Student: The target is NapD, the chaperone that binds the NapA signal peptide, here from Planctomycetota.

Its sequence, possibly just one domain, is: MPISGLVITFDQTFDDVGETIAMLRSEPTIEIGARDEQQCAIVVDTPSKADDKKIYQWVQDLPGVASIQIAFVGFDDEAIADSSSTTDSAD

The starting antibody Fv is: VH: QVQLVQSGAEVKKPGASVKVSCKASGYTLTDSDINWVRQAPGQGLEWMGWIFPEYGVTNYAQKVQGRVTMTADTSTSTAYMDLRSLRSDDTAVYYCAREGSSLRNRAIDVWGQGTTVTVSS VL: DIVMTQTPLSLSVTPGQPASISCKSSQSAESPFGVNVLYWYLQKPGQPPQLLIYKASNRASGVPDRFSGSGSGTDFTLKISRVEAEDVGIYYCMQGVGMQYTFGQGTKVEIK

Predicted complex (target, then binder):
Amino acid sequence: MPISGLVITFDQTFDDVGETIAMLRSEPTIEIGARDEQQCAIVVDTPSKADDKKIYQWVQDLPGVASIQIAFVGFDDEAIADSSSTTDSAD
Amino acid sequence: QVQLVQSGAEVKKPGASVKVSCKASGYTLTDSDINWVRQAPGQGLEWMGWIFPEYGVTNYAQKVQGRVTMTADTSTSTAYMDLRSLRSDDTAVYYCAREGSSLRNRAIDVWGQGTTVTVSS
Amino acid sequence: DIVMTQTPLSLSVTPGQPASISCKSSQSAESPFGVNVLYWYLQKPGQPPQLLIYKASNRASGVPDRFSGSGSGTDFTLKISRVEAEDVGIYYCMQGVGMQYTFGQGTKVEIK
């Protein structure tokens, strides 16, 4: 079961960030973490790798999303994550 | 320690409006959604909508679309549900309820005590 | 609009015996991302509802292990392995795909 940490960067000219964050929150496989005007950290927990790819694409296509940075990916082993993990790691 | 405390009972006539308040304590109001759910006497639960207080984004059930406004005042940690053009079949107990934000408890998990609204001529 | 149908609507159970409640959704309660967005609530007499089960089969914190949820897609079941006196009340299923919530009509559980 993959668990992924993502950092979403919004387009600087996009002014409906709250609507996009509400769409993210509406998805039960997503937990929203730290955020500011330009970036939003999320944790994604899906049943399979196929579902993880599907939700990644869905997030990428949300209004105002300019880029996505993968902070970590885990599979019940220690996560293969970069150093930008949010508070979603349970150490 | 997480608590939602609602305003008191209301008696209204058809055509009036009612505004129910829901004061949150023990957590930061902007960290969660507030759902509104009602229950007519002797009947089941009916979801009315939610608000995401941080941005004021709302989503309403189709049955009440156009008659309901949900708002939040983050400075007082209070959510509000305003139902207009009341009818006798709006008589119900109205609940506010928090939806937990963690993947381990992502669900509507803390409920207010309920506010009875009676609509009668 | 999604319709959630519970059966039975009323259930009279001898203490210590099992109970089973069915919940059927008119549309799949599975999100596009593989999670069944299905919940179970208990409303005890005179109280607000309390969460029992989320994501079809996960017990909420503090819920005894005699409660179990199962199912997927359109068909879901809540089982109580041994009904106790404090289990009396009205049980509701709820689907929440896209955070559009629909409750079932409720199942009243009584002790005989």

Where does it sit?

Tutor: Across two helices and the neighbouring strands and loops. Every structure and change in binding here is computed, with nothing measured. H: and L: mark the binder's heavy and light chains, each numbered sequentially, and target residues have no prefix. The heavy chain covers the helix from G18 to R25 and reaches the strand residues I30, E31 and V43. The light chain meets the loop around P28 and the helix bearing K54, I55 and W58.

Student: What does H:R106Y do?

Tutor: It is predicted to diminish binding. In CDR-H3, the arginine hydrogen-bonds to the backbone of R25, E27 and I30. Tyrosine trades the I30 bond for one to S26 and lies along R25 to P28, but H:L103 loses V43 and L:V35 loses P47. Fitting this ring may cost packing elsewhere. The starting design remains the parent, which changes only when a variant beats it.

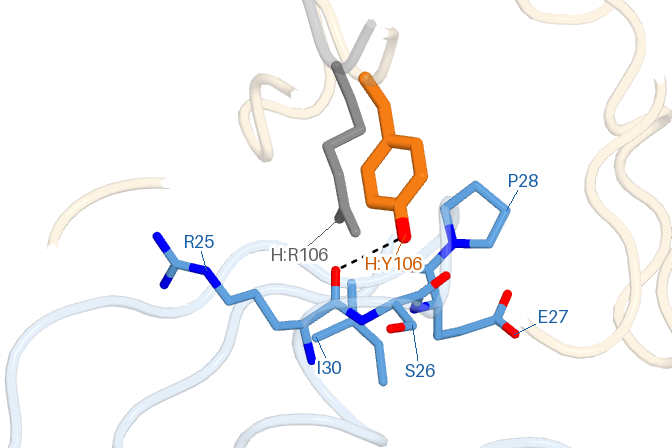
H:R106Y beside R25 to P28 and I30, with the old side chain gray, the new one orange and target residues blue. Each close-up shows one of several predicted models, with close polar atoms joined by dashes; only those that persist from model to model count as bonds in the text.

Student: How about H:F52D, H:Y55F and H:R106F together?

Tutor: This variant comes out ahead in the prediction and becomes the parent. In CDR-H2, H:D52 gives up packing against I21 and R25 for a salt bridge to R25, which now also pairs with H:E54 and no longer with H:D33. H:F55 keeps G18 and I21 and adds R35. H:F106 lacks arginine's hydrogen bonds but covers R25 to P28. Two carboxylates plausibly suit the positive R25, though no single mutation can take the credit.

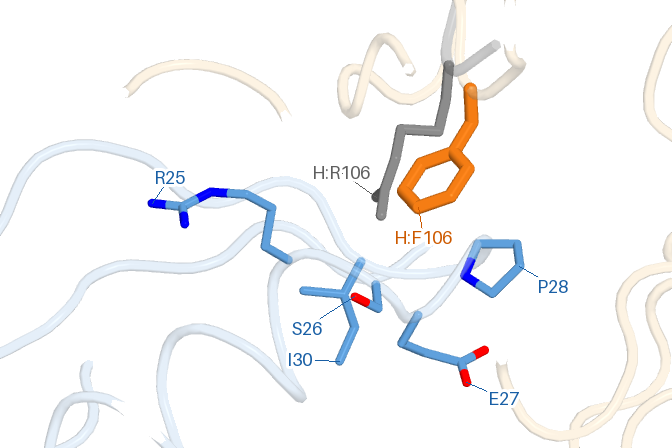
H:R106F with target residues R25 to P28 and I30.

Student: And H:E54W, H:F106H and L:V35S?

Tutor: That is expected to be a much weaker binder, and it has no reliable modelled placement. In the parent, H:E54 bridges R25 and R35, H:F106 covers R25 to P28, and L:V35 in CDR-L1 rests against T29 and P47. Removing a charge while making two nonpolar contacts more polar may be too much.

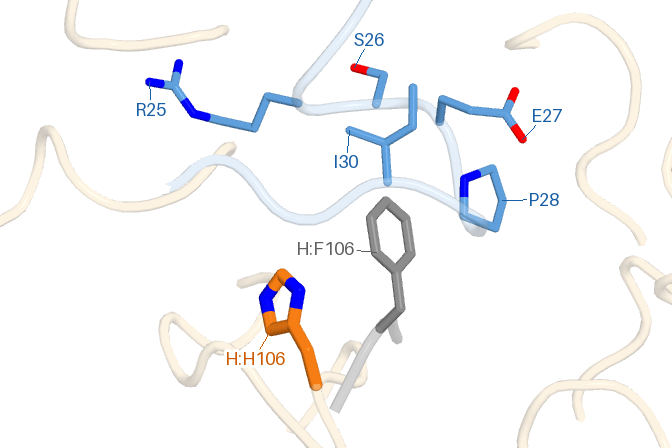
H:F106H overlaid on the parent's pose, near R25 to P28 and I30.

Student: What happens with L:G34I alone?

Tutor: It falls far behind in the prediction. This CDR-L1 glycine only grazes P47 and D51, and the variant cannot be placed with confidence. Perhaps a branched side chain has no room, or the loop needs a backbone shape that glycine allows.

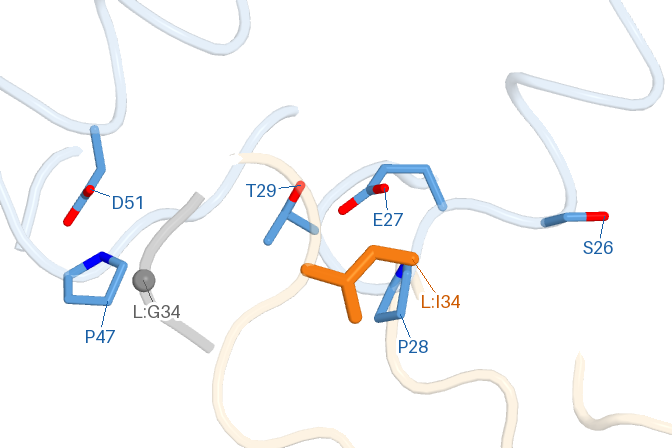
L:G34I overlaid on the parent's pose, with S26 to T29, P47 and D51.

Student: What about H:W50N?

Tutor: Predicted binding is essentially unchanged, and the parent keeps tryptophan. This CDR-H2 ring just brushes S26, while asparagine makes no lasting contact, and L:P32 regains a backbone hydrogen bond to K54. The large ring seems to contribute little in this parent.

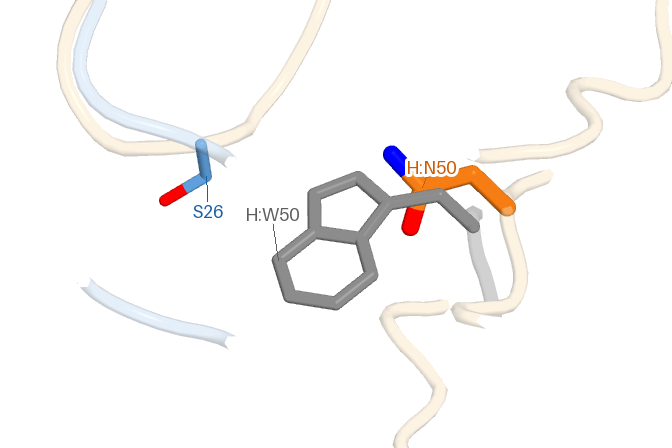
H:W50N beside target residue S26.

Student: How do H:E54D, H:S102Y and H:F106M fare?

Tutor: They are predicted to diminish binding sharply, leaving no trustworthy pose. Aspartate keeps the charge of H:E54 but may not reach both R25 and R35. Tyrosine adds bulk in CDR-H3 where serine scarcely meets E31, and methionine replaces the flat ring over R25 to P28. Any of these could be responsible.

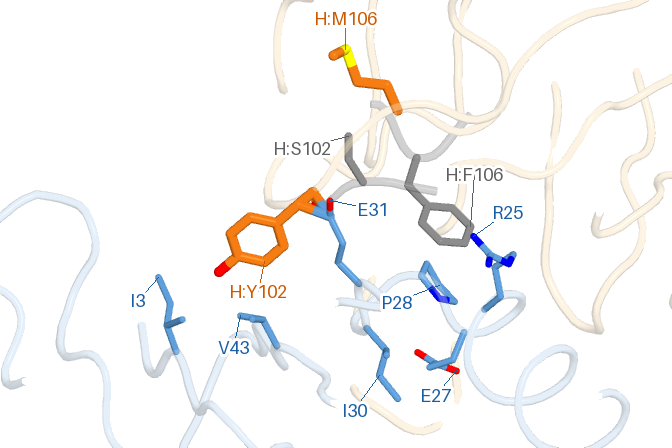
H:F106M and H:S102Y, with target residues including R25, P28, I30 and E31.

Student: And H:S102E with H:F106V and L:F33Y?

Tutor: The prediction puts this variant far behind, with its placement uncertain. Glutamate could be repelled by E31, and valine offers less surface than H:F106. In CDR-L1, L:F33 nestles among E27, K54, I55 and W58, where an added hydroxyl might fit poorly. These effects cannot be separated here.

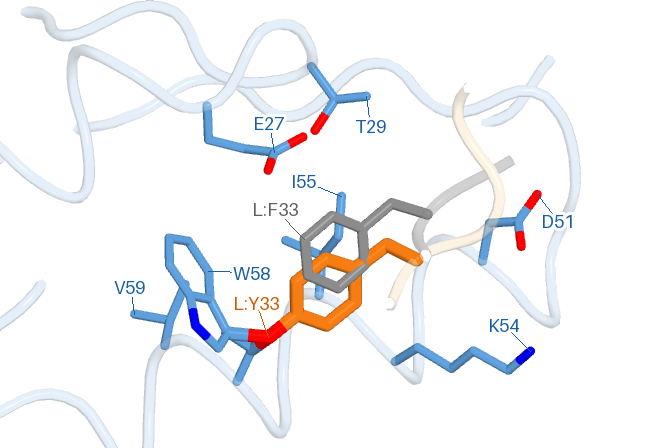
L:F33Y among target residues including E27, K54, I55 and W58.

Student: What does H:S102G do by itself?

Tutor: It is expected to give a weaker binder. Serine skims E31 and glycine skims I30 and E31, so little changes locally. However, H:F106 loses contact with R25, and L:V37 with P28. A more flexible CDR-H3 may hold the interface less steadily.

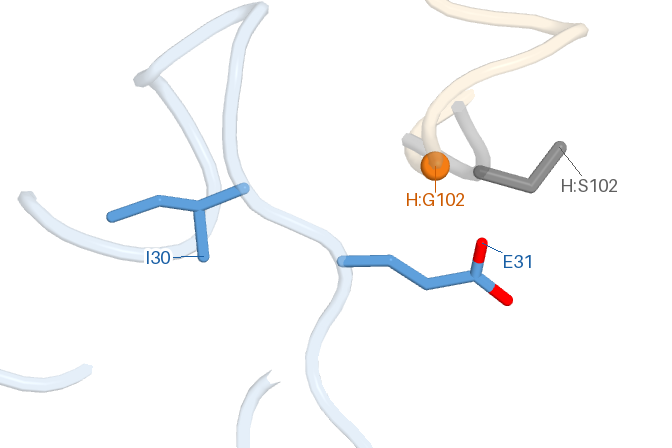
H:S102G next to target residues I30 and E31.

Student: Suppose H:S102G comes with H:D52Y and L:M99Q?

Tutor: The combination comes out behind in the prediction. H:Y52 lies against I21, A22 and R25 and hydrogen-bonds to R35, but R25 loses its salt bridges to H:D52 and H:E54, pairing with H:D33 instead. In CDR-L3, glutamine keeps methionine's contact with S26 but not M23. Since H:S102G is unfavourable alone, the other two are not necessarily to blame.

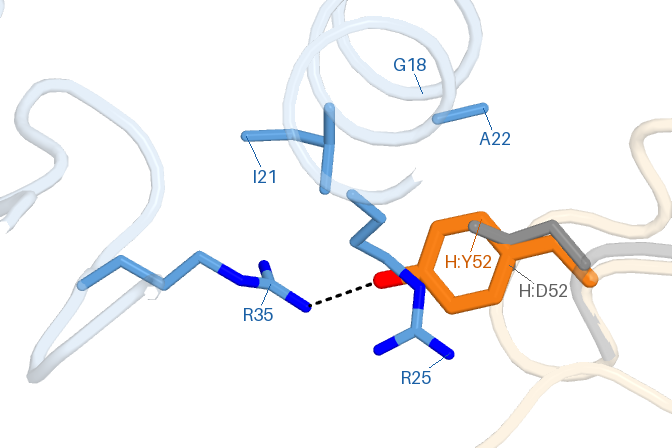
H:D52Y with target residues G18, I21, A22, R25 and R35.

Student: What of H:F55I, L:G34Y and L:M99L?

Tutor: A far weaker binder is expected, with no dependable pose to inspect. Isoleucine removes the ring that meets G18, I21 and R35, and leucine puts a branch where methionine touches M23 and S26. Tyrosine at L:34 is a reasonable suspect, given the result for L:G34I, but it is not isolated.

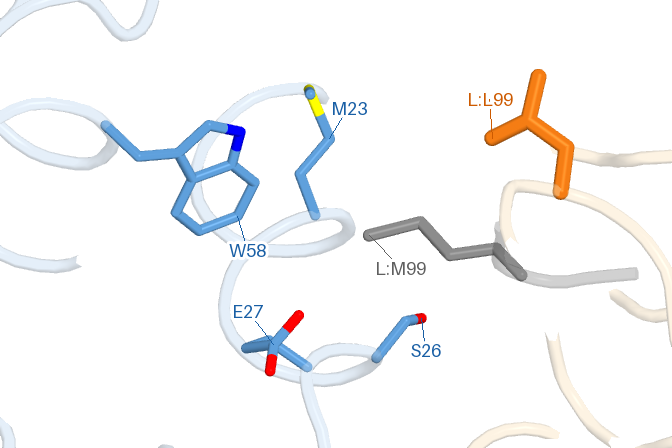
L:M99L overlaid on the parent's pose, near M23, S26, E27 and W58.

Student: How does H:A107G compare?

Tutor: It is predicted to diminish binding. Neither residue makes steady contact with the target, although the adjacent H:F106 loses R25. The contacts explain little, but the alanine may help CDR-H3 keep its shape.

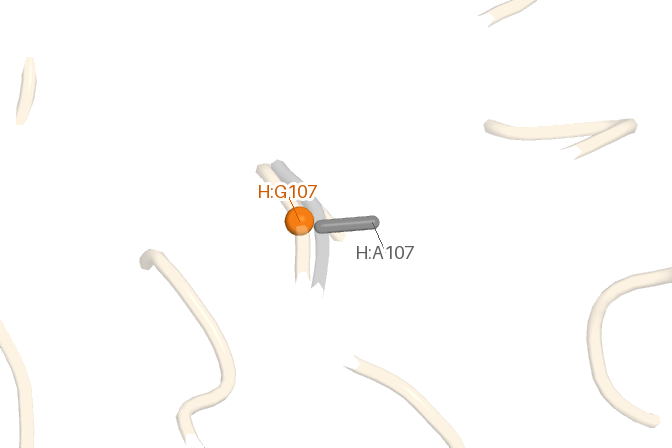
H:A107G, with no target residue close enough to be drawn.

Student: And H:S102H, H:F106M and L:F33G?

Tutor: That variant lands well behind in the prediction, and the binder shifts on the target. H:H102 leaves the edge of E31 to touch S26 and hydrogen-bond to the backbone of R25. H:M106 holds none of the ring's contacts, and L:G33 replaces packing against E27, K54, I55 and W58 with a backbone hydrogen bond to E27. The new polar contacts apparently cannot make up for two lost rings.

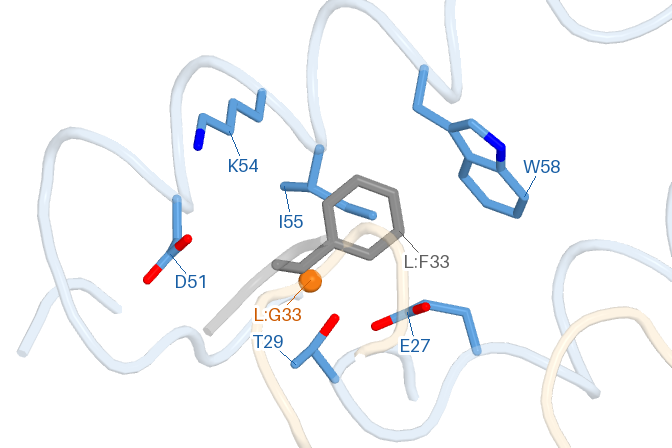
L:F33G with target residues including E27, K54, I55 and W58.

Student: What follows from H:L103I, L:P32E and L:F33M?

Tutor: Together they are predicted to diminish binding greatly, and no convincing pose emerges. In the parent's CDR-H3, H:L103 fits against T29, I30, E31, V43 and D45, and isoleucine branches differently. Glutamate replaces a rigid proline lying near K54 and the acidic D51, while methionine removes the L:F33 ring. Shape and charge could both matter.

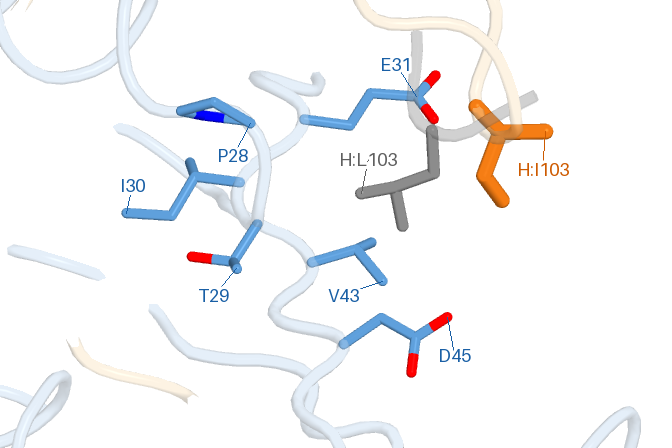
H:L103I overlaid on the parent's pose, with P28 to E31, V43 and D45.

Student: What about H:L103N alone?

Tutor: It is expected to be a much weaker binder. Leucine's packing and its backbone hydrogen bond to E31 disappear, leaving asparagine in only faint contact with E31. A new salt bridge from H:R104 to D45 does not compensate. The two side chains are similar in size, which suggests that the patch around I30 and V43 needs a nonpolar partner.

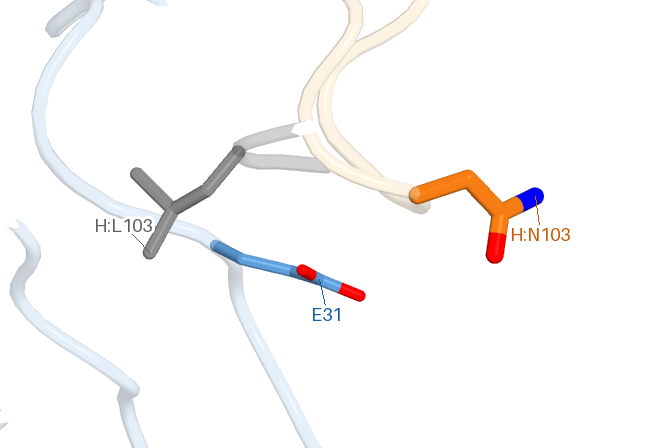
H:L103N near E31, with the parent overlaid on the variant's pose.

Student: And L:F33M on its own?

Tutor: It comes out far behind in the prediction, without a reliable placement. Methionine is hydrophobic too, so that property alone seems insufficient. The site formed by E27, K54, I55 and W58 probably prefers a flat, rigid ring.

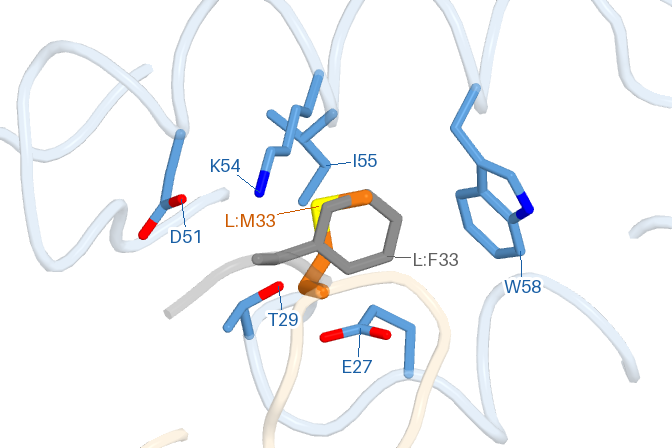
L:F33M among target residues including E27, K54, I55 and W58.

Student: How do H:E99L, L:G98N and L:M99Q fare?

Tutor: They are predicted to boost binding, and all three pass into the parent. In CDR-H3, H:E99 has no steady target contact, whereas leucine lightly touches R25 and S26. In CDR-L3, neither residue at L:98 engages the target, and L:Q99 keeps S26 but drops M23. H:F106 also loses R25, so the contacts do not explain the gain. Removing a charge near the interface or settling the loops might contribute.

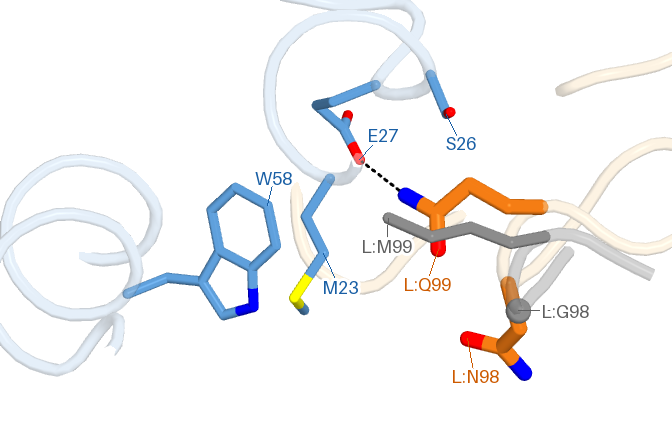
L:M99Q and L:G98N, with target residues M23, S26, E27 and W58.

Student: What does H:D33H do?

Tutor: This variant is expected to be a stronger binder and becomes the parent. The CDR-H1 aspartate, which bridges to R25 in the starting design, by now hardly reaches R25 or S26. Histidine sits against A22, R25 and S26 and hydrogen-bonds to the backbone of A22. H:T30 also gains a backbone hydrogen bond to R25, and H:W50 meets A22. A ring that both packs and hydrogen-bonds seems to suit this helix better than an underused charge.

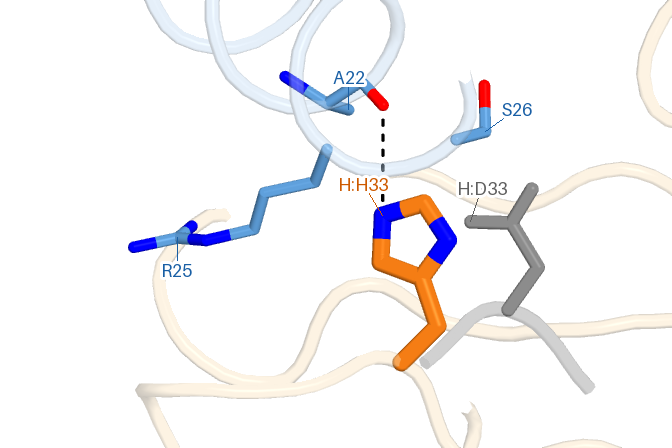
H:D33H beside target residues A22, R25 and S26.

Student: Which design is best overall?

Tutor: That one, which is predicted to bind far more strongly than the start and has a confidently modelled interface. It carries H:D33H, H:F52D, H:Y55F, H:E99L, H:R106F, L:G98N and L:M99Q.

Its sequence is: VH: QVQLVQSGAEVKKPGASVKVSCKASGYTLTDSHINWVRQAPGQGLEWMGWIDPEFGVTNYAQKVQGRVTMTADTSTSTAYMDLRSLRSDDTAVYYCARLGSSLRNFAIDVWGQGTTVTVSS VL: DIVMTQTPLSLSVTPGQPASISCKSSQSAESPFGVNVLYWYLQKPGQPPQLLIYKASNRASGVPDRFSGSGSGTDFTLKISRVEAEDVGIYYCMQGVNQQYTFGQGTKVEIK

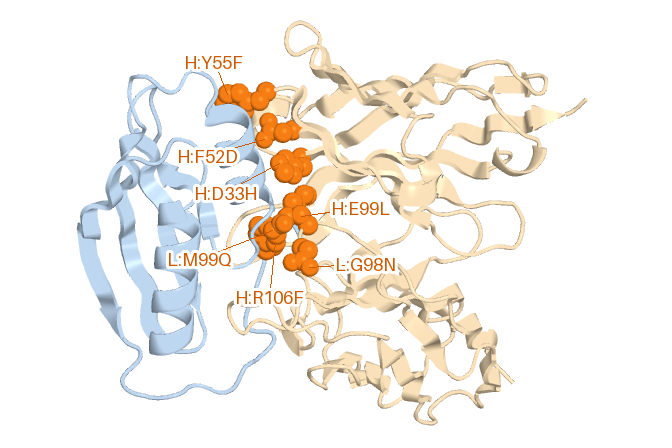
The whole final complex, with the target pale blue, the binder pale orange and side chains that differ from the start as orange spheres.

Student: So what does this target want from a binder?

Tutor: The predictions favor two hydrophobic anchors, each supported by a single mutation: leucine at H:103 against I30 and V43, and phenylalanine at L:33 against I55 and W58. On the helix around A22, they favor histidine at H:33, at least when acidic H:D52 and H:E54 already pair with R25, and H:E54 with R35. Phenylalanines at H:55 and H:106 cover I21 and the stretch from R25 to P28. The evidence for those acids and rings comes from combined mutations, as it does for H:L99, L:N98 and L:Q99.

The predictions argue against a polar residue at H:103, losing the ring at L:33, adding bulk at L:G34, and putting glycine at H:102 or H:107. Those last three positions have little or no contact with the target, so preserving loop shape appears to matter alongside choosing the side chains that touch it.